Designing a small binder for the RNase YbeY

A tyrosine in one of the target's helices is the landmark of this site, lying between an arginine and a glutamate where the binder's opening loop and first helix meet the surface. The target is the rRNA maturation RNase YbeY from Mycoplasmatota, or possibly one domain of it. All structures and outcomes here are computed predictions, and none comes from an assay.

Target sequence: MTKKNDIEINIVNNVNANLIFSDEIYLITSIFKDFFNIKNKLVIDFIIESPDEIHRLNKEYRNVDKTTDVLSFGLDALDIYKNLDILPLGEIYLNYEQVKIQSREYNHSLKREFCYLYLHSLLHLYGYDHILEEEANEMNAIAKEIMTLAKIERN

Starting binder: MLRLYSTDGSGNPNEEAERRRYRERARSLIAFLEERLAAIRDPESREAYTEAIDQFRELLEANQ

Structure prediction before any mutation:
């Protein structure tokens, strides 16, 4: 981790995955921070999980009785941090097995799919809403630009 | 309010579960901020942290 953008990512690998792309995750977060001109130290909890645990969370919080690729939890209260030196952005739960499945399905590298889902989670935690078409289009355009800057593109 | 996101867009949010997690997260953030506040000596920073903690406490009261 570099000191340039003051980032704290608490990465928890609950599935003992061999490839969790820590360097790339820090780079993406740094570019994200610069892109939005965020002055606060970003604090993110990033938890890599099994399909069963994601299924449990999905059922409990969204009433969906199946697993999914990523879930993120944040508080809609970011203004509280405006005068602080830190910004706890939220929690990201990533389904590692599903990422592997999706990387093959979409013909992306594992790295690209892993990082793409992480970045989209950051955008949602920061306030982008995928329900509104205009915000979804803007979110996708920003994600593409940041992935390009990180040099994590489709192979 | 709790911001809960997934890429599939499907689902019907469980409001009771979301309120419980919101309260749990807010309490965790208060504890996190209080721990940092204990190490801060600058009066302006201490006041900013105190105000943030108070705002989270108000949100807890509002989300019961």
């Amino acid at each position: 981790m570099t000191k340039k953008n003051d980032i704290e990512i608490n990465i928890v690998n609950n599935v003992n995955a061999n490839l969790i792309f820590s360097d790339e995750i820090y780079l993406i977060t740094s570019i994200f921070k610069d892109f939005f001109n965020i002055k606060n130290k970003l604090v993110i909890d990033f938890i890599i999980e099994s399909p069963d645990e994601i299924h449990r969370l999905n059922k409990e919080y969204r009433n969906v009785d199946k697993t999914t690729d990523v879930l993120s939890f944040g508080l809609d209260a970011l203004d509280i941090y405006k005068n602080l030196d830190i910004l706890p952005l939220g929690e990201i739960y990533l389904n590692y097995e599903q990422v592997k499945i999706q990387s093959r399905e979409y013909n992306h590298s594992l790295k690209r799919e892993f990082c793409y889902l992480y970045l989209h989670s950051l955008l949602h935690l920061y306030g982008y809403d995928h329900i509104l078409e205009e915000e979804a289009n803007e979110m996708n355009a920003i994600a593409k630009e940041i992935m390009t800057l990180a040099k994590i593109e489709r192979n | 309010m709790l911001r809960l996101y997934s890429t599939d867009g499907s689902g019907n949010p469980n409001e009771e579960a979301e309120r419980r997690r919101y309260r749990e997260r807010a309490r965790s953030l208060i504890a996190f901020l209080e721990e940092r506040l204990a190490a801060i000596r600058d009066p302006e920073s201490r006041e900013a942290y105190t105000e943030a903690i108070d705002q989270f406490r108000e949100l807890l009261e509002a989300n019961q």

The 64-residue binder lays its loop along target Ser72 to Asp76. Its first helix runs from the landmark, target Tyr61, past Leu75 to Ile86, and its second meets target Ile80 to Ile86. Each variant changes the binder and is compared with the working design, the best so far.

We begin with Leu2Asp/Leu29Val/Phe32Tyr/Ala48Lys. Leu2 grazes the target, Leu29 rests on target Leu75 and Pro88, Phe32 on Ile86 and Pro88, and Ala48 on Asn83. With these changes, predicted binding falls sharply. Val29 reaches target Tyr81 and Tyr32 hydrogen-bonds to target Glu8, but Asp2 and Lys48 make little contact, and Met1 loses its backbone bond to target Asp76. New polar groups near oily surfaces may be costly, though no single change can be blamed.

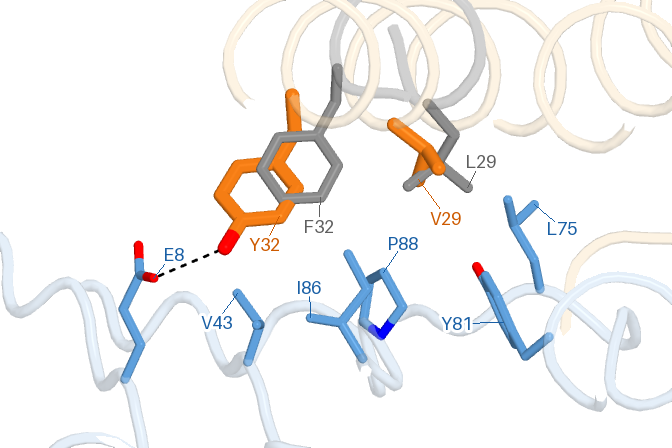
Phe32Tyr and Leu29Val near target Tyr81, Ile86 and Pro88, with old side chains gray, new ones orange and target residues blue. Throughout, dashed lines are the polar contacts of just the one model drawn; the description keeps to bonds found in a majority of the models.

In Leu4Tyr/Ser10Ala, the original Leu4 nestles against target Tyr61, Arg62 and Phe73, while Ser10's backbone bonds to Arg62. The predicted effect is detrimental. Ala10 keeps that bond, but Tyr4 loses target Arg62 and binder Arg21 leaves target Phe73. The ring may be too bulky for this shared space.

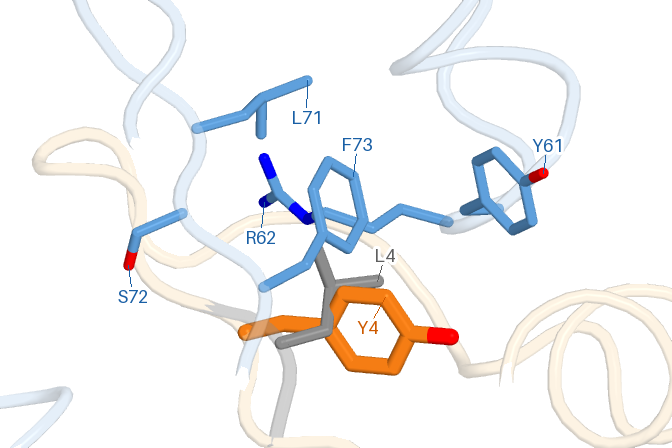
Leu4Tyr beside target Tyr61, Arg62 and Phe73.

Next comes Ser6Gly/Asp8Asn/Glu18Lys/Leu29Ile. Ser6 and Asp8 make polar contacts with target Arg62 and Thr68, Glu18 brushes target Tyr61, and Leu29 covers target Leu75 and Pro88. The variant is predicted to be indistinguishable from the working design and is not adopted. Gly6 and Asn8 give up those polar contacts, while Ile29 sits on target Leu75 and Tyr81. The lost bonds may be worth little, since water competes for such groups.

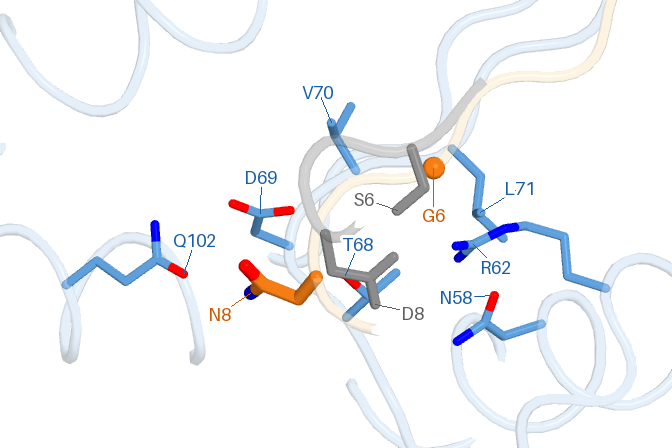
Asp8Asn and Ser6Gly near target Arg62, Thr68 and Val70.

Arg3Asn/Leu4Val/Ala17Leu/Arg21Lys spans loop and helix. Arg3 lies along target Gly74 to Asp76, forming a salt bridge with the last, and Leu4, Ala17 and Arg21 surround target Tyr61. The model expects a looser hold. Asn3 keeps only its backbone bond, Val4 and Leu17 leave target Tyr61, and binder Asn14 loses its bonds to target Glu60 and Tyr61. Thinner packing is a plausible cause.

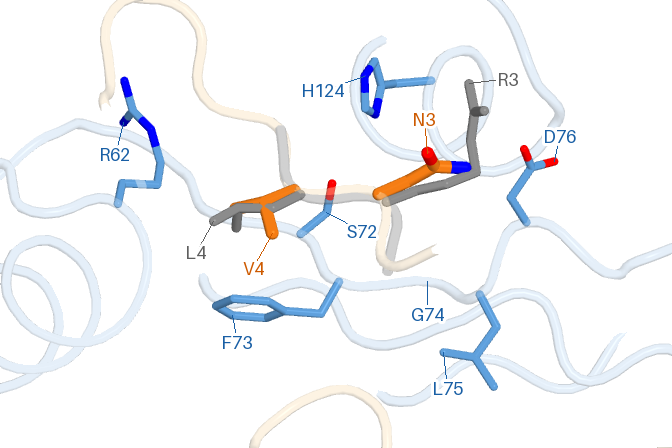
Arg3Asn and Leu4Val along target Phe73 to Asp76.

Leu4Gly/Ser10Ala/Leu29Tyr/Arg36Gln replaces the contacts of Leu4 and Ser10 around target Arg62, of Leu29 on target Leu75 and Pro88, and of Arg36, which pairs with target Asp85. Predicted binding moves steeply downward. Tyr29 keeps leucine's partners, but Gly4, Ala10 and Gln36 hardly reach the target. Losing hydrophobic packing at one end and a salt bridge at the other could explain the drop.

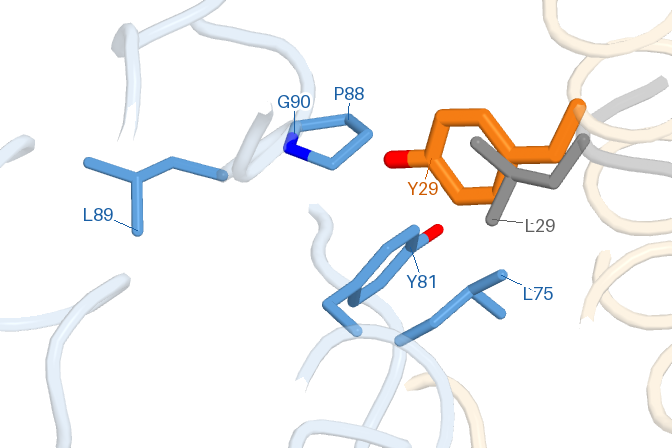
Leu29Tyr near target Leu75 and Pro88.

Consider Arg3Glu/Tyr5Asn/Asp8Trp/Phe32Val. Arg3 pairs with target Asp76, Tyr5 leans on target His124, Asp8 pairs with target Arg62, and Phe32 covers target Ile86 and Pro88. If these changes are applied, modelled binding goes down a long way. The binder shifts, Glu3, Asn5 and Val32 find no stable partners, and Trp8 lands on target His124 and His130. Placing an acid near target Asp76 while shrinking two rings probably removes too much support.

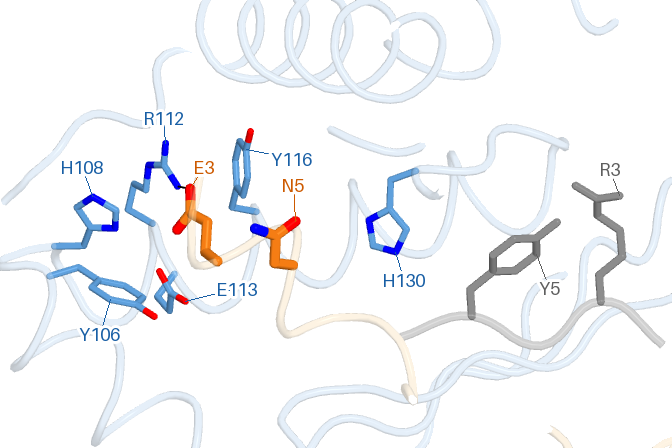
Arg3Glu and Tyr5Asn, with the old binder laid onto the new pose, near target Tyr106, His108, Tyr116 and His130.

In Leu2Val/Arg3Lys/Ser6Phe/Ala26Glu, the outgoing Leu2 and Ala26 skim target Leu75, Arg3 stretches across target Gly74 to Asp76, and Ser6 bonds to target Arg62, Thr68 and Val70. The computed effect is unfavorable. Lys3 keeps the salt bridge but covers less surface, Val2 meets target Leu75, Glu26 has no lasting contact, and Phe6 presses on target Arg62 and Leu71. Since glycine was tolerated at position 6, crowding is likelier than missing hydrogen bonds.

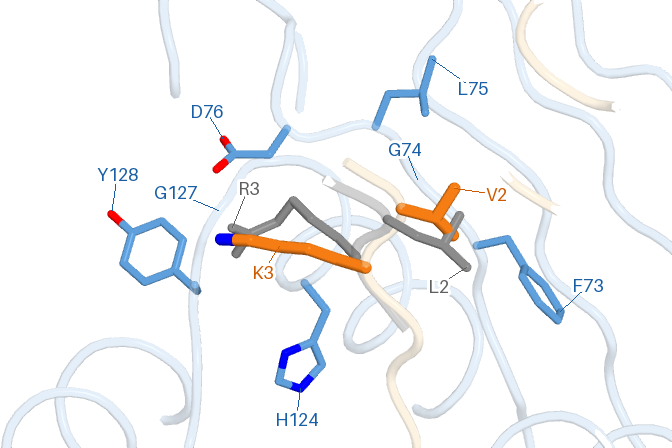
Arg3Lys and Leu2Val near target Gly74, Leu75 and Asp76.

Arg3Leu/Phe56Tyr replaces the arginine paired with target Asp76 and the ring resting on target Ile80 and Tyr81. The pair is predicted to be about level with the working design, which stays. Leu3 lies against target Gly74 to Asp76 and Tyr128, while Tyr56 adds target Leu75 and a hydrogen bond to Tyr81. Packing may matter more than charge at position 3, unless Tyr56 is compensating.

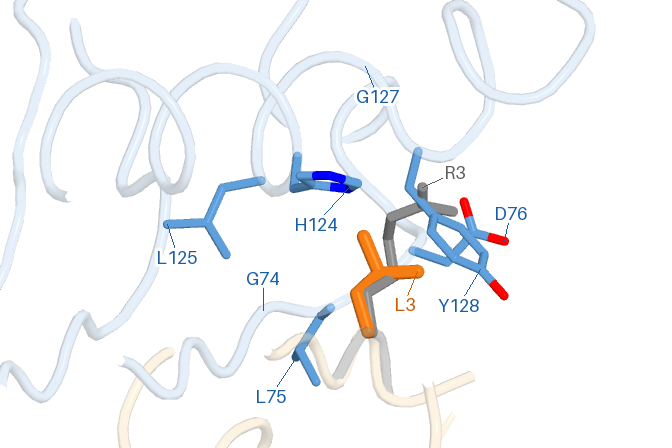
Arg3Leu near target Leu75, Asp76 and Tyr128.

Ser10Glu/Asn14Leu alters the loop's far end, where Ser10 bonds to target Arg62 and Asn14 to the backbone of target Glu60 and Tyr61. The prediction leaves this binder holding less tightly. Glu10 gains a salt bridge with target Lys66, but Leu14 only grazes target Asn63. Leucine's side chain cannot hydrogen-bond, which may loosen the approach to the first helix.

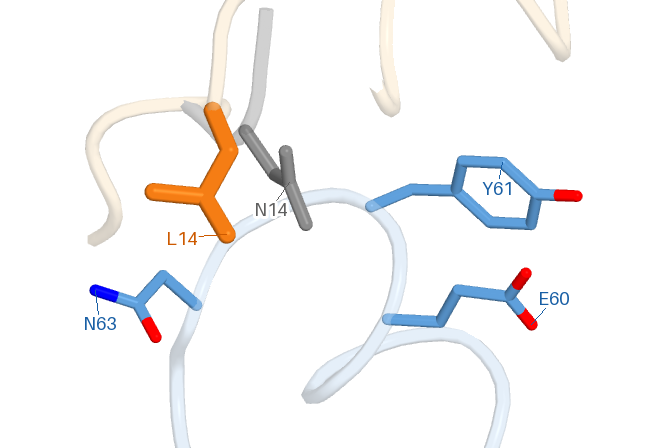
Asn14Leu beside target Glu60, Tyr61 and Asn63.

In Ala17His/Gln55Val, Ala17 starts snug against target Glu60 and Tyr61, and Gln55 against target Ile80. The predicted direction is strongly downward. Val55 keeps its partner and His17 adds a bond to target Glu60's backbone, yet binder Asn12 and Asn14 lose their bonds to target Asn63, Glu60 and Tyr61. The same losses accompanied Leu17, suggesting that bulk here displaces the neighboring loop.

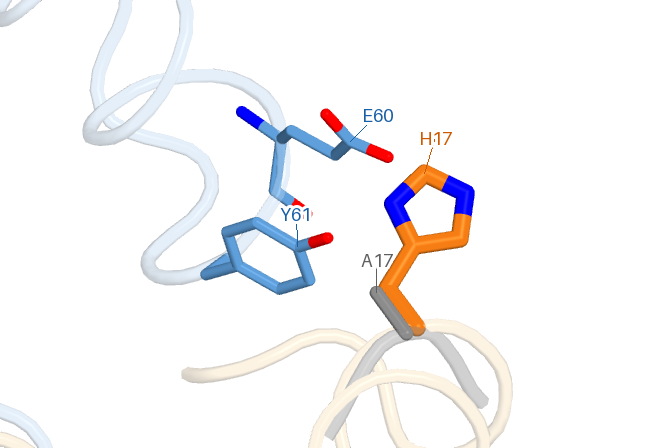
Ala17His against target Glu60 and Tyr61.

Met1Leu/Tyr5Phe/Arg21Lys/Tyr22Phe follows. Met1 and Tyr5 make backbone bonds to target Asp76 and Ser72, Arg21 pairs with target Glu91, and Tyr22 rests on target Leu75. With these changes, predicted binding stays flat, so they are left behind. All those contacts survive, and Phe5 touches target Ser121 and His130 as well as His124. Keeping the rings and the charge seems sufficient.

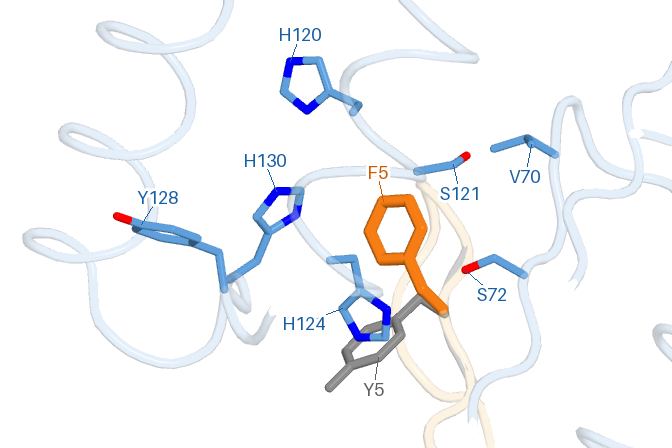
Tyr5Phe among target Ser121, His124 and His130.

Arg21Lys/Tyr22Phe then appears alone. Besides its salt bridge, Arg21 bonds to target Tyr61 and Tyr93, while Tyr22 covers target Leu75. The computed effect is neutral, and the working design stands. Lys21 drops both hydrogen bonds but still lies on target Tyr61 and Phe73 and pairs with Glu91, and Phe22 stays on target Leu75. Those bonds and Tyr22's hydroxyl appear dispensable.

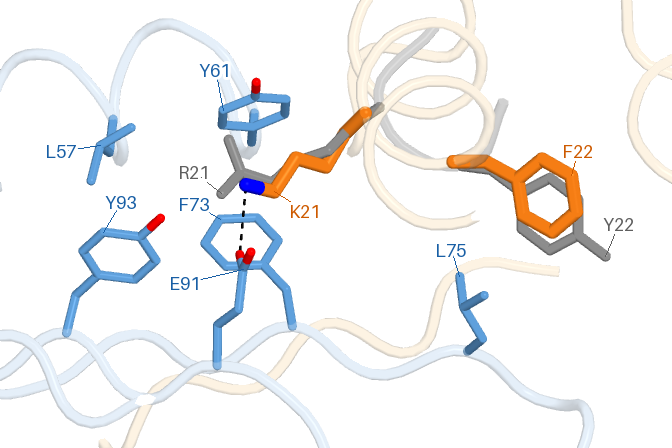
Arg21Lys and Tyr22Phe near target Tyr61, Phe73, Leu75 and Glu91.

Ser6Asp/Ser10Ala replaces two serines that bond to target Arg62, with Ser6 also reaching target Thr68 and Val70. This variant is predicted to be looser than the working design. Asp6 forms a salt bridge with target Arg62 in place of serine's bonds, and Ala10 keeps its backbone bond. Confining a charge may cost more than the bridge returns, but Ala10 could also be responsible.

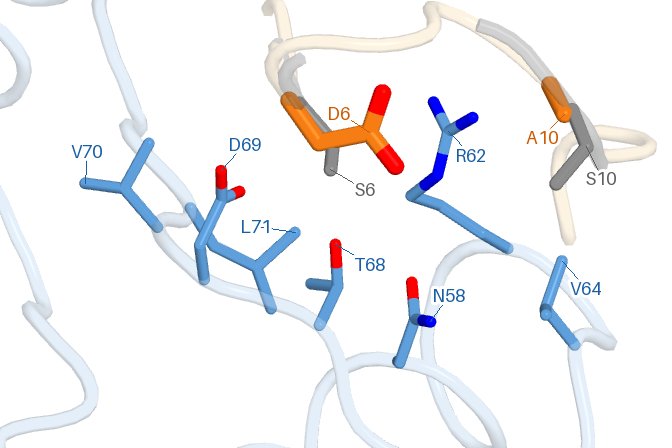
Ser6Asp and Ser10Ala near target Arg62, Thr68 and Val70.

Arg3Lys/Tyr5Gln/Gly9Ala/Ser10Asn changes Arg3 along target Gly74 to Asp76, Tyr5 on target His124, and Gly9 and Ser10 beside target Arg62. The model has it binding less tightly. The backbone bonds at these positions persist and Gln5 still touches target His124, but Lys3 has neither the salt bridge nor the contact with target Leu75. Reduced coverage at position 3 again fits, although Ala9 might also strain the loop.

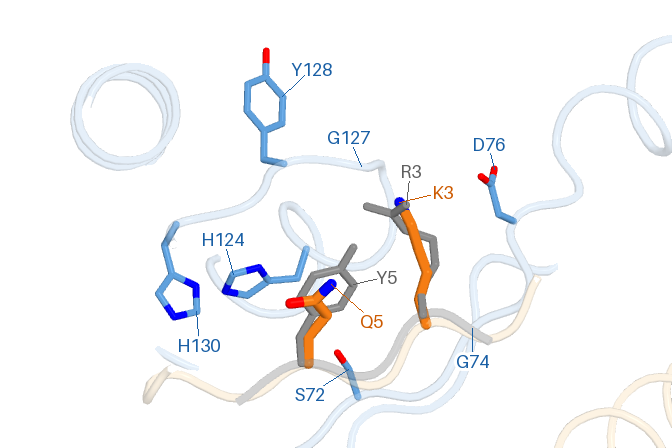
Arg3Lys and Tyr5Gln near target Ser72, Asp76 and His124.

In Met1Phe/Glu18Trp, Met1 begins with a backbone bond to target Asp76, and Glu18 just brushes target Tyr61. Predicted binding heads downward. Phe1 keeps the bond and Trp18 both touches and hydrogen-bonds to target Tyr61, while binder Tyr49 loses its packing on target Asp85. The contacts offer no clear explanation.

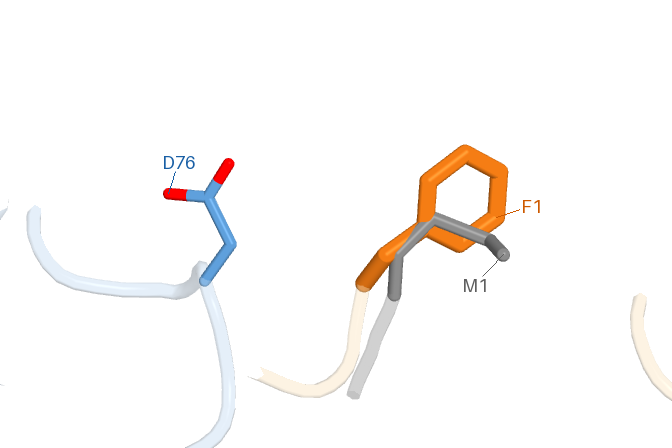
Met1Phe beside target Asp76.

Ala17Gly/Leu29Val trims Ala17, on target Glu60 and Tyr61, and Leu29, on target Leu75 and Pro88. If both are applied, modelled binding goes up, and this becomes the working design. Gly17 makes little contact, Val29 moves to target Tyr81, and binder Asp8 gains a bond to target Asn58, though Leu4 leaves target Tyr61. Smaller side chains may let the helix settle better. Neither change earns the credit alone, and Val29 also appeared in the much weaker first variant.

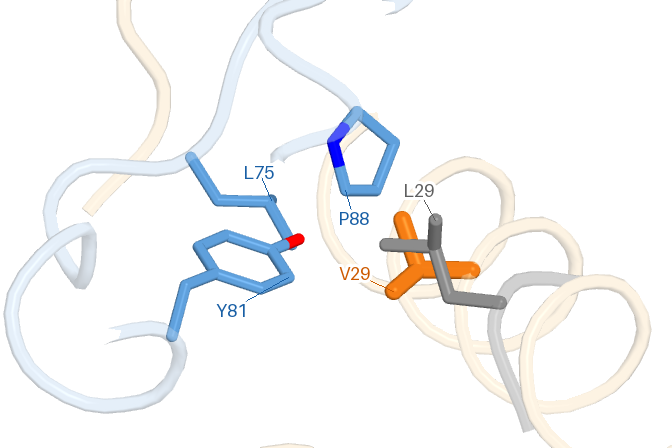
Leu29Val among target Leu75, Tyr81 and Pro88.

Leu2Phe/Thr7Ser/Asp8Ser/Phe56Val builds on that design, in which Leu2 touches target Phe73, Thr7 bonds to target Asp69, Asp8 pairs with target Arg62, and Phe56 covers target Leu75, Ile80 and Tyr81. The predicted effect is favorable, and the changes are kept. The loop rearranges, leaving Phe2, Ser7 and Ser8 with little contact and breaking backbone bonds to target Gly74 and Asp76. Val56 retains only target Ile80, while binder Val29 gains target Leu75 and Arg25 gains target Gly74. Better seating of the helices may offset the loop's losses, but the contacts leave the cause uncertain.

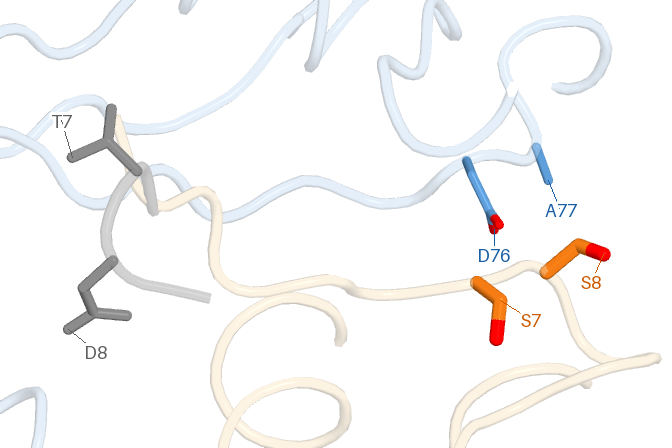
Asp8Ser and Thr7Ser near target Asp76 and Ala77, with the old binder laid onto the new pose.

This is the best design overall, predicted to bind better than the start and modelled with a confident interface. It carries Leu2Phe/Thr7Ser/Asp8Ser/Ala17Gly/Leu29Val/Phe56Val.

Final binder: MFRLYSSSGSGNPNEEGERRRYRERARSVIAFLEERLAAIRDPESREAYTEAIDQVRELLEANQ

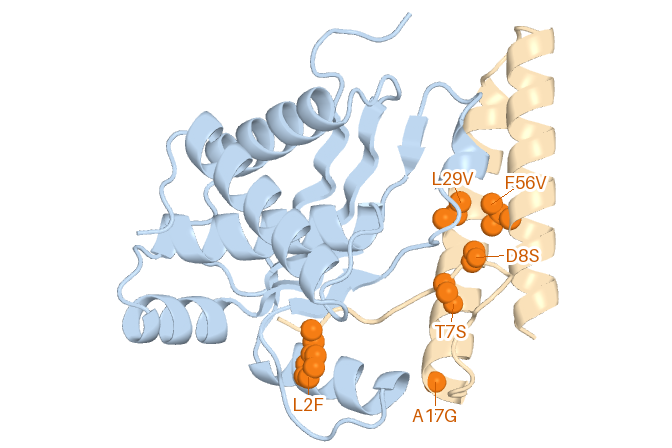
The final complex, with the target pale blue, the binder pale orange and side chains that differ from the start as orange spheres.

The predictions favor a binder whose helices cover the target's hydrophobic surface, with salt bridges at the margins. Binder Leu4 sits on target Arg62 and Phe73, a ring at 22 and Val29 on target Leu75, and Phe32 on target Val43, Ile86 and Pro88. In the second helix, Tyr49 and Ala52 cover target Leu84, and positions 55, 56 and 59 meet target Ile80. Binder Arg21 and Arg25 pair with target Glu91, with lysine tolerated at 21, and Arg36 pairs with target Asp85. Several of these residues were never varied, so their importance rests on the modelled contacts alone.

Beside target Glu60 and Tyr61, the predictions favor a very small residue at binder position 17. Because changes came in groups, the warnings are tentative: avoid bulk at 6 and 17, departures from leucine at 4, and short polar or acidic residues at 3. The loop's polar contacts look negotiable, and an extra hydrogen bond or salt bridge is by itself a poor guide to tighter predicted binding.